# Tuning a minibinder against a DUF4329 protein

The target, a DUF4329 domain-containing protein from Dehalococcoides mccartyi: MEREIGVLICKSHQGRLSAGPPAHGDRDSVKVPVKCPAGTDPVALWHTHPSGSLRLSSTDVQTGKDHQIPYICVSNGKKGSTRCYKIKRD

The starting minibinder, 94 residues long: MKYKYYAEKVKAKRIKINGEEYLVVYFNTSKKDKNGNKKPPKKNYLEIPIPQTKEDKRIISLLIEAVIAIEALEEDDEDLEEIIMEEEDFEIEE

Co-folded model of the target and the binder:
């Protein structure tokens, strides 16, 4: 996994989850359109870190705040590596 | 309280919505404390685009982990110990 991959996870009012198509970026960034189908809202922005880090950058946190996404998740591609962080609203 | 979270009974099925194909992944989230005491499972439904590559298929399990991690945060389980996945155990039904 040499490049970041990102996926937006959306949630319907009935609680059903859907994911958008994977977006592919570069080694340290990926741009994922924050756009959910009608009747759904963003719940999480998930992405990978080729570096292996499971920490969020300040940019990741700010993206979550700017788009009112409740969770930001990161993975390094290893089994059990996924971490999610709740983004506090201001 | 510290919990291990499991994705169990993972099943994937192809569906067609308005002429476009998707993969629907069903799985149960269950959690056990360190003593092995099991809490009632939660059923999950995750609709995703049909995988186009081997890497896309691999992302599915990581997305399941993300759903479980979010569930743990919503349960206020600050001591999430581990997420255990049934990797390559699920079949795609046609």
């Amino acid at each position: 996994m040499e490049r970041e991959i990102g996926v937006l996870i959306c949630k319907s009012h009935q609680g059903r989850l859907s994911a958008g198509p994977p977006a592919h970026g570069d080694r340290d960034s990926v741009k994922v359109p924050v756009k959910c189908p009608a009747g759904t809202d963003p719940v999480a922005l998930w992405h990978t870190h080729p570096s292996g880090s499971l920490r969020l950058s300040s940019t990741d946190v700010q993206t979550g705040k700017d788009h009112q996404i409740p969770y930001i998740c990161v993975s390094n591609g290893k089994k059990g590596s996924t971490r999610c962080y709740k983004i506090k609203r201001d | 309280m510290k919990y291990k979270y499991y994705a169990e009974k993972v099943k994937a099925k192809r569906i067609k919505i308005n002429g476009e194909e998707y993969l629907v992944v069903y799985f149960n989230t269950s959690k056990k404390d360190k003593n092995g005491n099991k809490k009632p499972p939660k059923k999950n439904y995750l609709e995703i685009p049909i995988p186009q590559t081997k890497e896309d298929k691999r992302i599915i399990s990581l997305l399941i982990e993300a759903v479980i991690a979010i569930e743990a945060l919503e349960e206020d389980d600050e001591d999430l110990e581990e997420i255990i996945m049934e990797e390559e155990d699920f079949e795609i039904e046609e």

The site is a largely nonpolar face formed by the target's Val7, Leu17, Trp46, Tyr71, Cys73 and Cys84. The binder lays its first helix across it, while its fourth strand pairs with the target's backbone at Leu17 and Ala19. All structures and binding scores here come from a computer model, with nothing measured in the lab.

## 1. Positions 47, 58 and 67

The first mutant changes the binder's Glu47 to Gln, Arg58 to Tyr and Val67 to Tyr. Computed binding goes down sharply from the start. Gln47 loses the strand's backbone hydrogen bond to target Leu17, and Tyr58 meets target Gly77. In the helix, Tyr67 still rests on Leu17, but its bulk may pry the neighboring strand away.

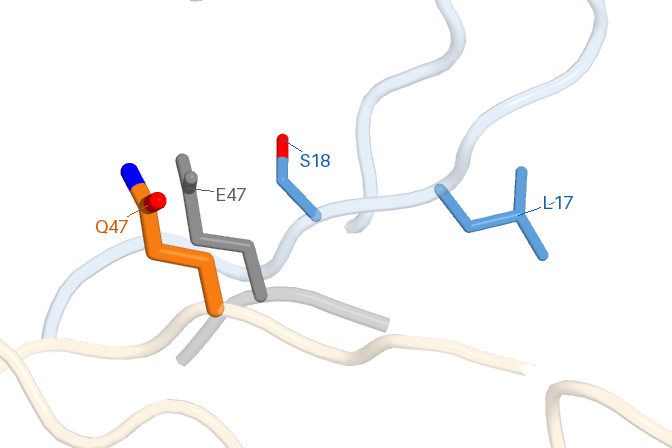
Glu47 to Gln beside target Leu17 and Ser18, with the old side chain gray, the new one orange and target residues blue. Throughout, dashed lines are the polar contacts of just the one model drawn; some don't hold up in repeat predictions, and the text doesn't count them.

## 2. Positions 65, 86 and 87

With Glu65 to Gly, Glu86 to Lys and Glu87 to Pro, computed binding stays level with the start. The helix gives up Glu65's hydrogen bonds to target Gly80 and Thr82, and loop position 87 leaves target Lys79. New contacts from binder Leu62 to Gly80 and Thr82 may compensate.

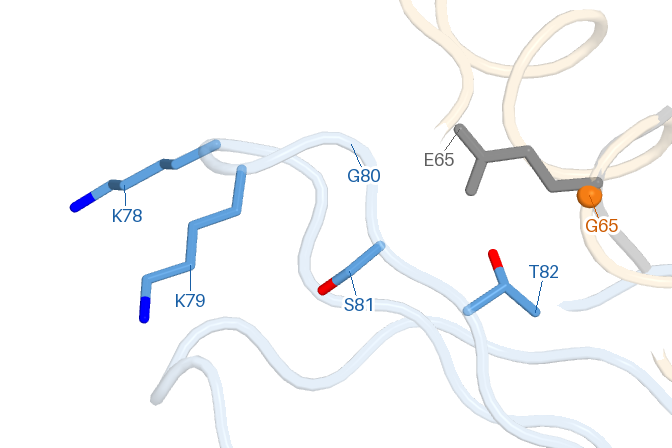
Glu65 to Gly near target Lys78 through Thr82.

## 3. Positions 46, 65 and 73

Changing Leu46 to Phe, Glu65 to Thr and Leu73 to Gln gives a mutant far inferior by the score. The model cannot place it reliably, so explanations are tentative. Leu73 covered the target's Tyr71, Cys84 and Tyr85, a patch that polar glutamine may suit poorly.

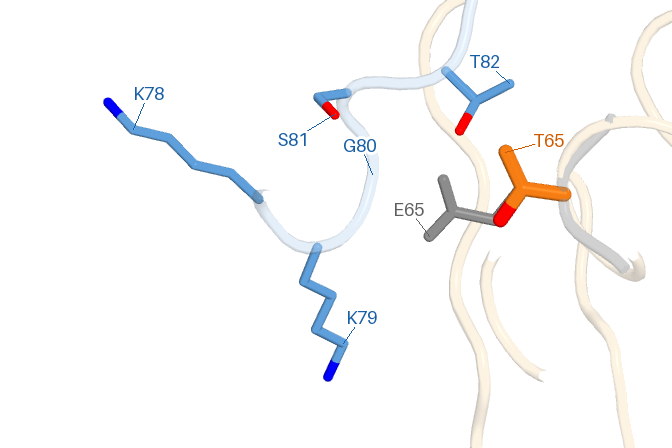
Glu65 to Thr, laid onto the earlier pose, near target Lys78 through Thr82.

## 4. Positions 48, 62 and 73

This mutant changes Ile48 to Ala, Leu62 to His and Leu73 to Ile, and computed binding goes up. In the helix, His62 keeps leucine's contacts with target Trp46 and Gly77 and adds Ser75, plausibly suiting this partly polar spot. Ile73 still covers target Tyr71 and Cys84, while Ala48 only grazes target Ala19. No single change can claim the gain, and all three carry forward in the best design so far.

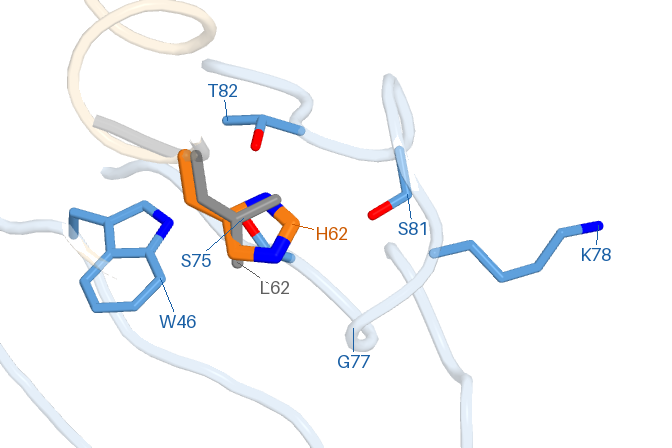
Leu62 to His among target Trp46, Ser75, Gly77 and Thr82.

## 5. Positions 80, 81 and 84

Next come Leu80 to Glu, Glu81 to Met and Ile84 to Lys, a combination superior by the score. None of these fifth-strand positions previously held a steady contact. Now Glu80 lies against target Tyr85, Met81 pairs backbones with target Cys84, and Lys84 hydrogen bonds to the backbone of target Lys79. Engaging a second strand edge probably explains the gain. This becomes the best design so far, retaining the three earlier changes.

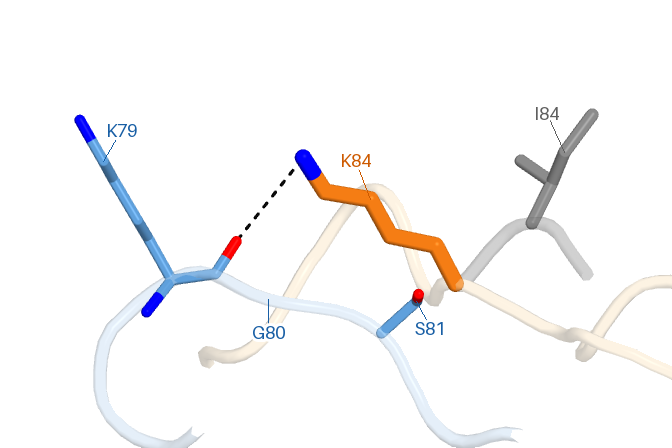
Ile84 to Lys, with the old binder laid onto the new pose, beside target Lys79, Gly80 and Ser81.

## 6. Positions 45, 47 and 75

Tyr45 to Glu, Glu47 to Leu and Glu75 to Lys leave computed binding about where it was. Glu45 trades packing on target Arg16 and a backbone bond to Leu17 for a salt bridge with Arg16. Leu47 keeps both backbone bonds, which need no particular side chain. Position 75 makes no steady contact either way.

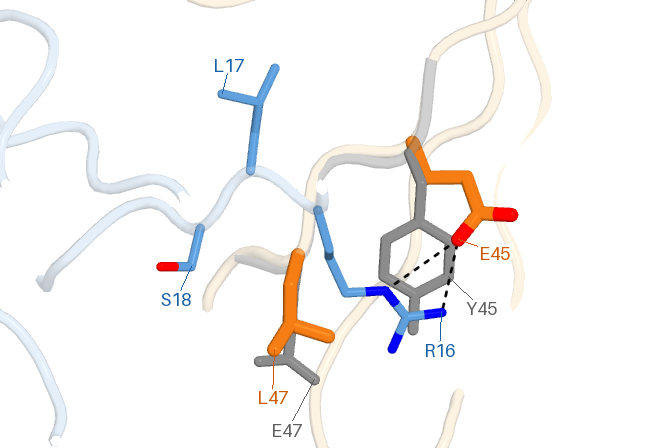
Glu47 to Leu and Tyr45 to Glu along target Arg16, Leu17 and Ser18.

## 7. Positions 65, 74 and 83

After Glu65 to Lys, Glu74 to Tyr and Ile83 to Leu, the score hardly moves. The two helix glutamates had hydrogen bonded to target Thr82 and Tyr71, respectively, and their replacements make only glancing contact. Leu83 preserves backbone pairing with Thr82, and a new backbone bond from binder Met85 to target Gly80 may offset the losses.

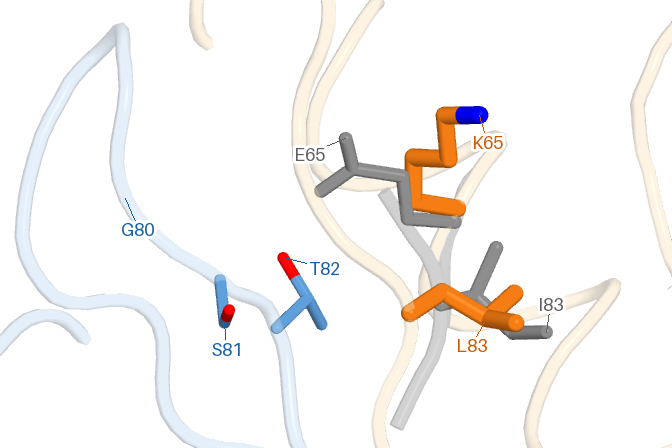
Glu65 to Lys and Ile83 to Leu near target Gly80, Ser81 and Thr82.

## 8. Positions 46, 78 and 84

Here Leu46 becomes Met, Glu78 becomes Arg and Lys84 becomes Trp. Computed binding holds steady. Met46 keeps target Leu17 but loses Ser18, and loop position 78 remains peripheral. Trp84 still bonds to the backbone of target Lys79, suggesting that positive charge is unnecessary there.

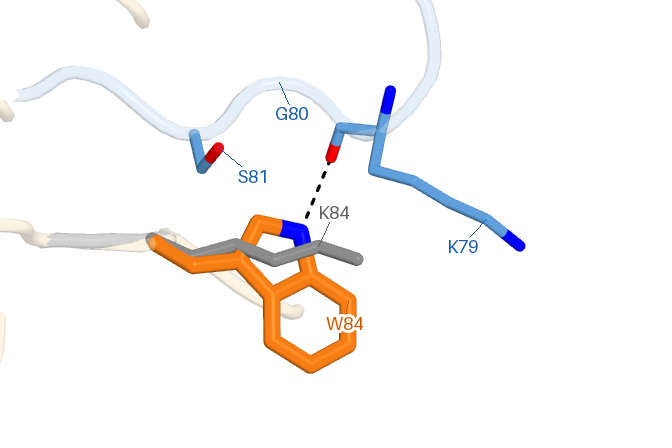
Lys84 to Trp beside target Lys79, Gly80 and Ser81.

## 9. Positions 46, 84 and 88

Computed binding goes down with Leu46 to Phe, Lys84 to Pro and Glu88 to Gln. Proline cannot donate a hydrogen bond, and position 84 loses its hold on target Lys79 and Ser81. Phe46 loses target Ser18, while neighboring Tyr45 unpairs from target Leu17. Loosening at either strand could be responsible, whereas Glu88 had little contact to lose.

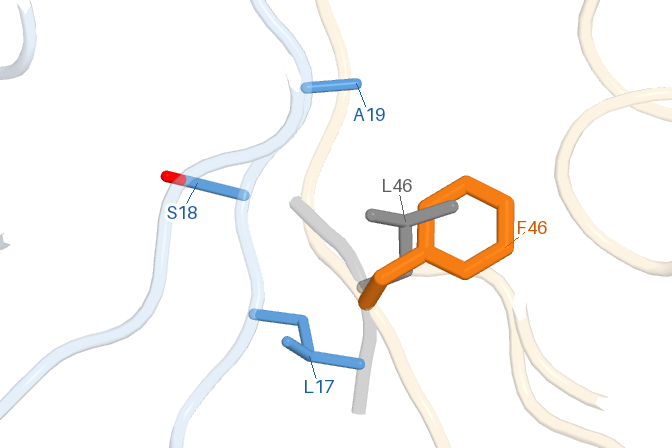
Leu46 to Phe beside target Leu17, Ser18 and Ala19.

## 10. Positions 49, 63 and 66

Pro49 to Ala, Leu63 to Glu and Ala66 to Asp send computed binding down steeply, leaving no dependable pose. Loop residue Pro49 touched target Gly20. In the helix, Leu63 lay against target Val7, Ile9 and Trp46, and Ala66 against target Cys73. Burying two acidic side chains in that greasy center is the likely problem.

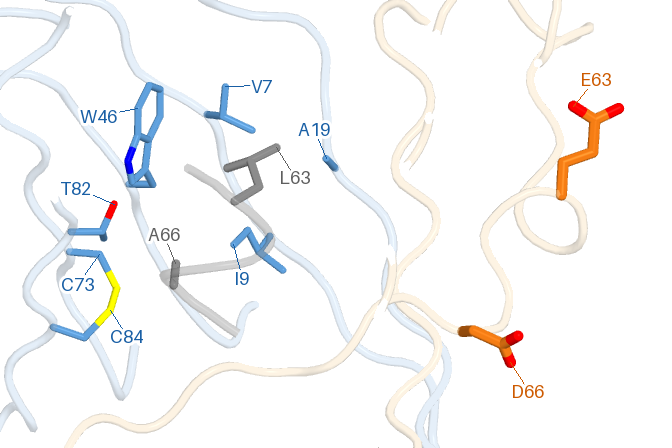
Leu63 to Glu and Ala66 to Asp, laid onto the earlier pose, near target Val7, Ile9, Trp46 and Cys73.

## 11. Positions 45, 79 and 84

A mutant with Tyr45 to Phe, Asp79 to Asn and Lys84 to Arg scores much like the best design so far. Phe45 only skims target Arg16 and Leu17. Asn79 keeps its backbone pairing with target Lys86, and Arg84, another hydrogen bond donor, maintains the link to target Lys79.

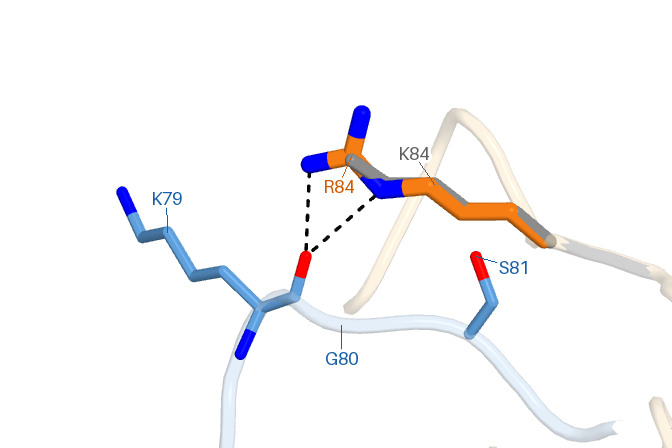
Lys84 to Arg beside target Lys79, Gly80 and Ser81.

## 12. Positions 45, 66 and 70

The changes are Tyr45 to Met, Ala66 to Tyr and Ile70 to Trp, and the result is greatly inferior by the score. The model settles on no trustworthy arrangement. Ala66 and Ile70 both sat against target Cys73, with Ile70 also reaching Tyr71 and Cys84. Two large rings probably cannot fit there.

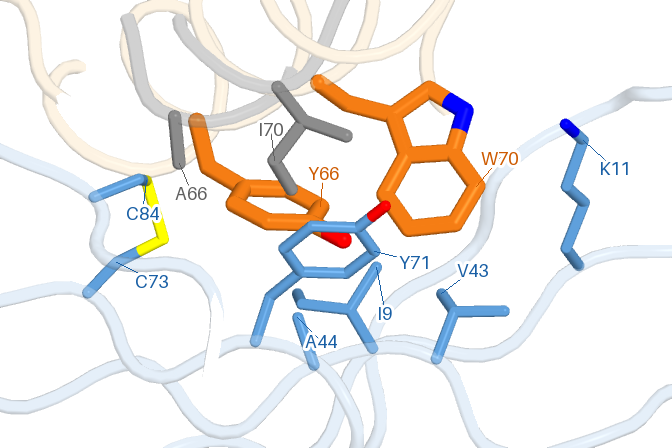
Ala66 to Tyr and Ile70 to Trp, laid onto the earlier pose, near target Ile9, Tyr71, Cys73 and Cys84.

## 13. Positions 44, 58 and 83

With Asn44 to Asp, Arg58 to Tyr and Ile83 to Phe, computed binding goes down. The contacts offer little explanation: position 44 still has no steady partner, 58 still meets target Lys78, and 83 still pairs with target Thr82. Binder Tyr45 unpairs from target Leu17, but mutant 6 tolerated that loss.

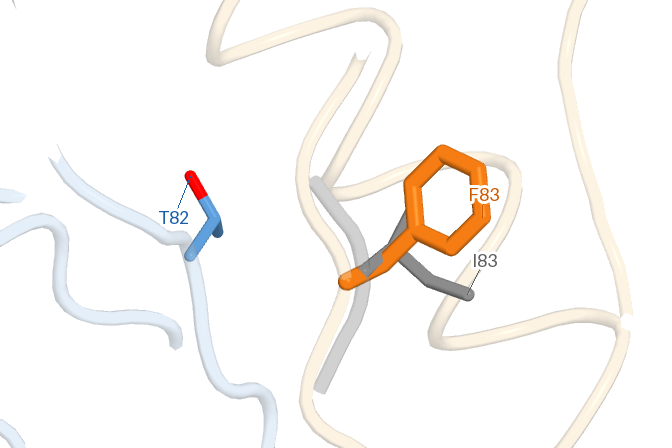
Ile83 to Phe beside target Thr82.

## 14. Positions 63, 73 and 74

Leu63 to Lys, Ile73 to Thr and Glu74 to Leu make the binder inferior by the score. Its pose shifts, with Lys63 leaving target Val7, Ile9 and Trp46 to bond with the backbone of Gly20. That pocket appears to disfavor either charge. Thr73 also loses target Lys86, and Leu74 cannot hydrogen bond to target Tyr71 through its side chain.

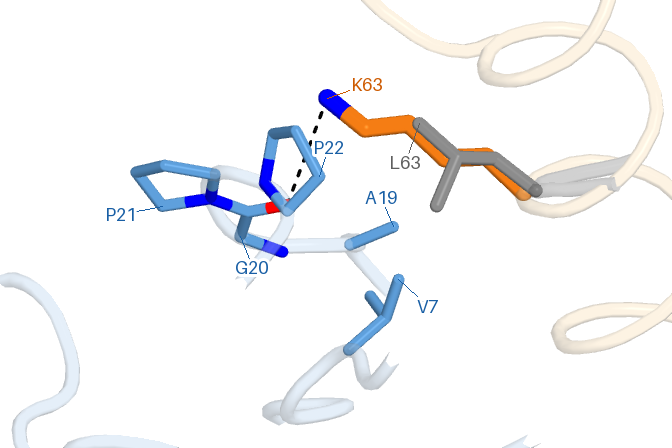
Leu63 to Lys, with the old binder laid onto the new pose, near target Val7 and Ala19 through Pro22.

## 15. Positions 46, 47 and 80

Changing Leu46 to Ile, Glu47 to Ser and Glu80 to Met has little effect on computed binding. Ile46 covers target Leu17 and Ser18 as leucine did, and Ser47 retains both backbone bonds. Met80 stays on target Tyr85 and adds Arg83, so glutamate seems optional there.

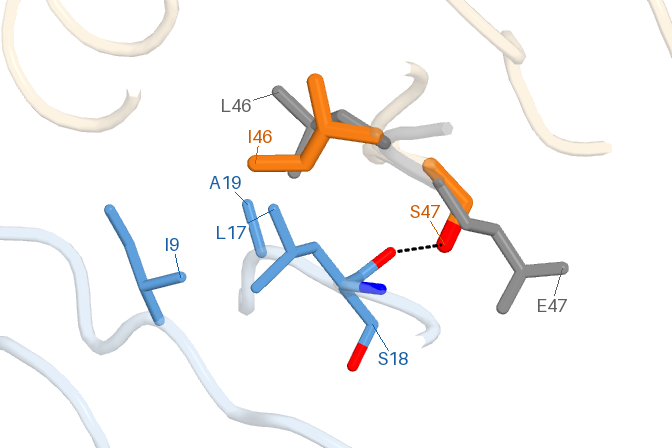
Glu47 to Ser and Leu46 to Ile near target Ile9, Leu17, Ser18 and Ala19.

## 16. Positions 45, 48 and 74

With Tyr45 to Arg, Ala48 to Leu and Glu74 to Tyr, computed binding is essentially unchanged. Arg45 sits near the like charge of target Arg16, perhaps tolerated because long side chains can bend away. Leu48 merely brushes target Ala19, as alanine did, and Tyr74 again drops the hydrogen bond to target Tyr71.

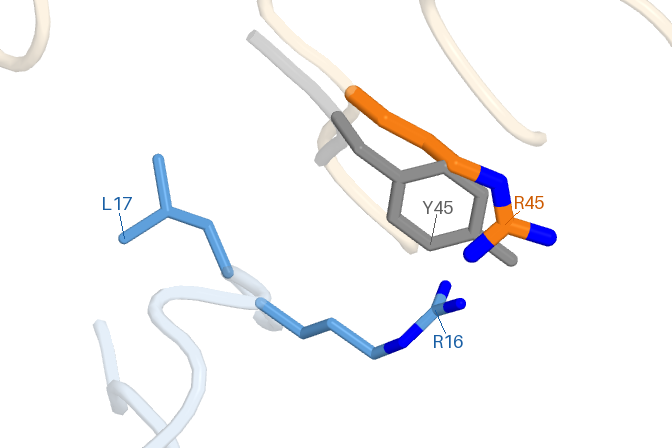
Tyr45 to Arg beside target Arg16 and Leu17.

## What this target wants

The best design overall is mutant 5, far superior to the start by the score, with a confidently predicted interface. Its changes are Ile48 to Ala, Leu62 to His, Leu73 to Ile, Leu80 to Glu, Glu81 to Met and Ile84 to Lys.

Its sequence: MKYKYYAEKVKAKRIKINGEEYLVVYFNTSKKDKNGNKKPPKKNYLEAPIPQTKEDKRIISHLIEAVIAIEAIEEDDEDEMEIKMEEEDFEIEE

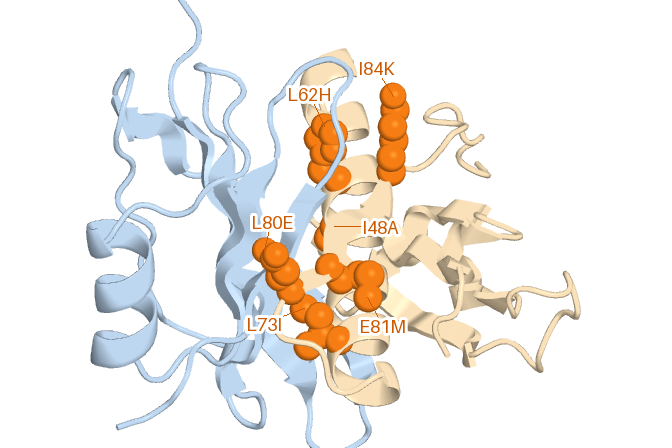
The final complex, with the target pale blue, the binder pale orange and side chains that differ from the start as orange spheres.

The predictions favor a helix with a snug nonpolar face: Leu63 against target Val7, Ile9 and Trp46, small Ala66 against target Cys73, and aliphatic residues at 67, 70 and 73. His62 suits the partly polar border.

They also favor backbone pairing on both flanks, through binder positions 45 and 47 on one side and 79, 81 and 83 on the other. Position 46 accepts Leu, Ile or Met, and 84 accepts the hydrogen bond donors Lys, Arg or Trp. Side chains at 45, 47, 65 and 74 can vary considerably.

Since changes came in groups, the warnings are inferences: avoid charge at 63 and 66, large rings at 66, 67 and 70, polar residues at 73, and proline at 84. Phe46 and Tyr58 also appear only in mutants with lower computed binding.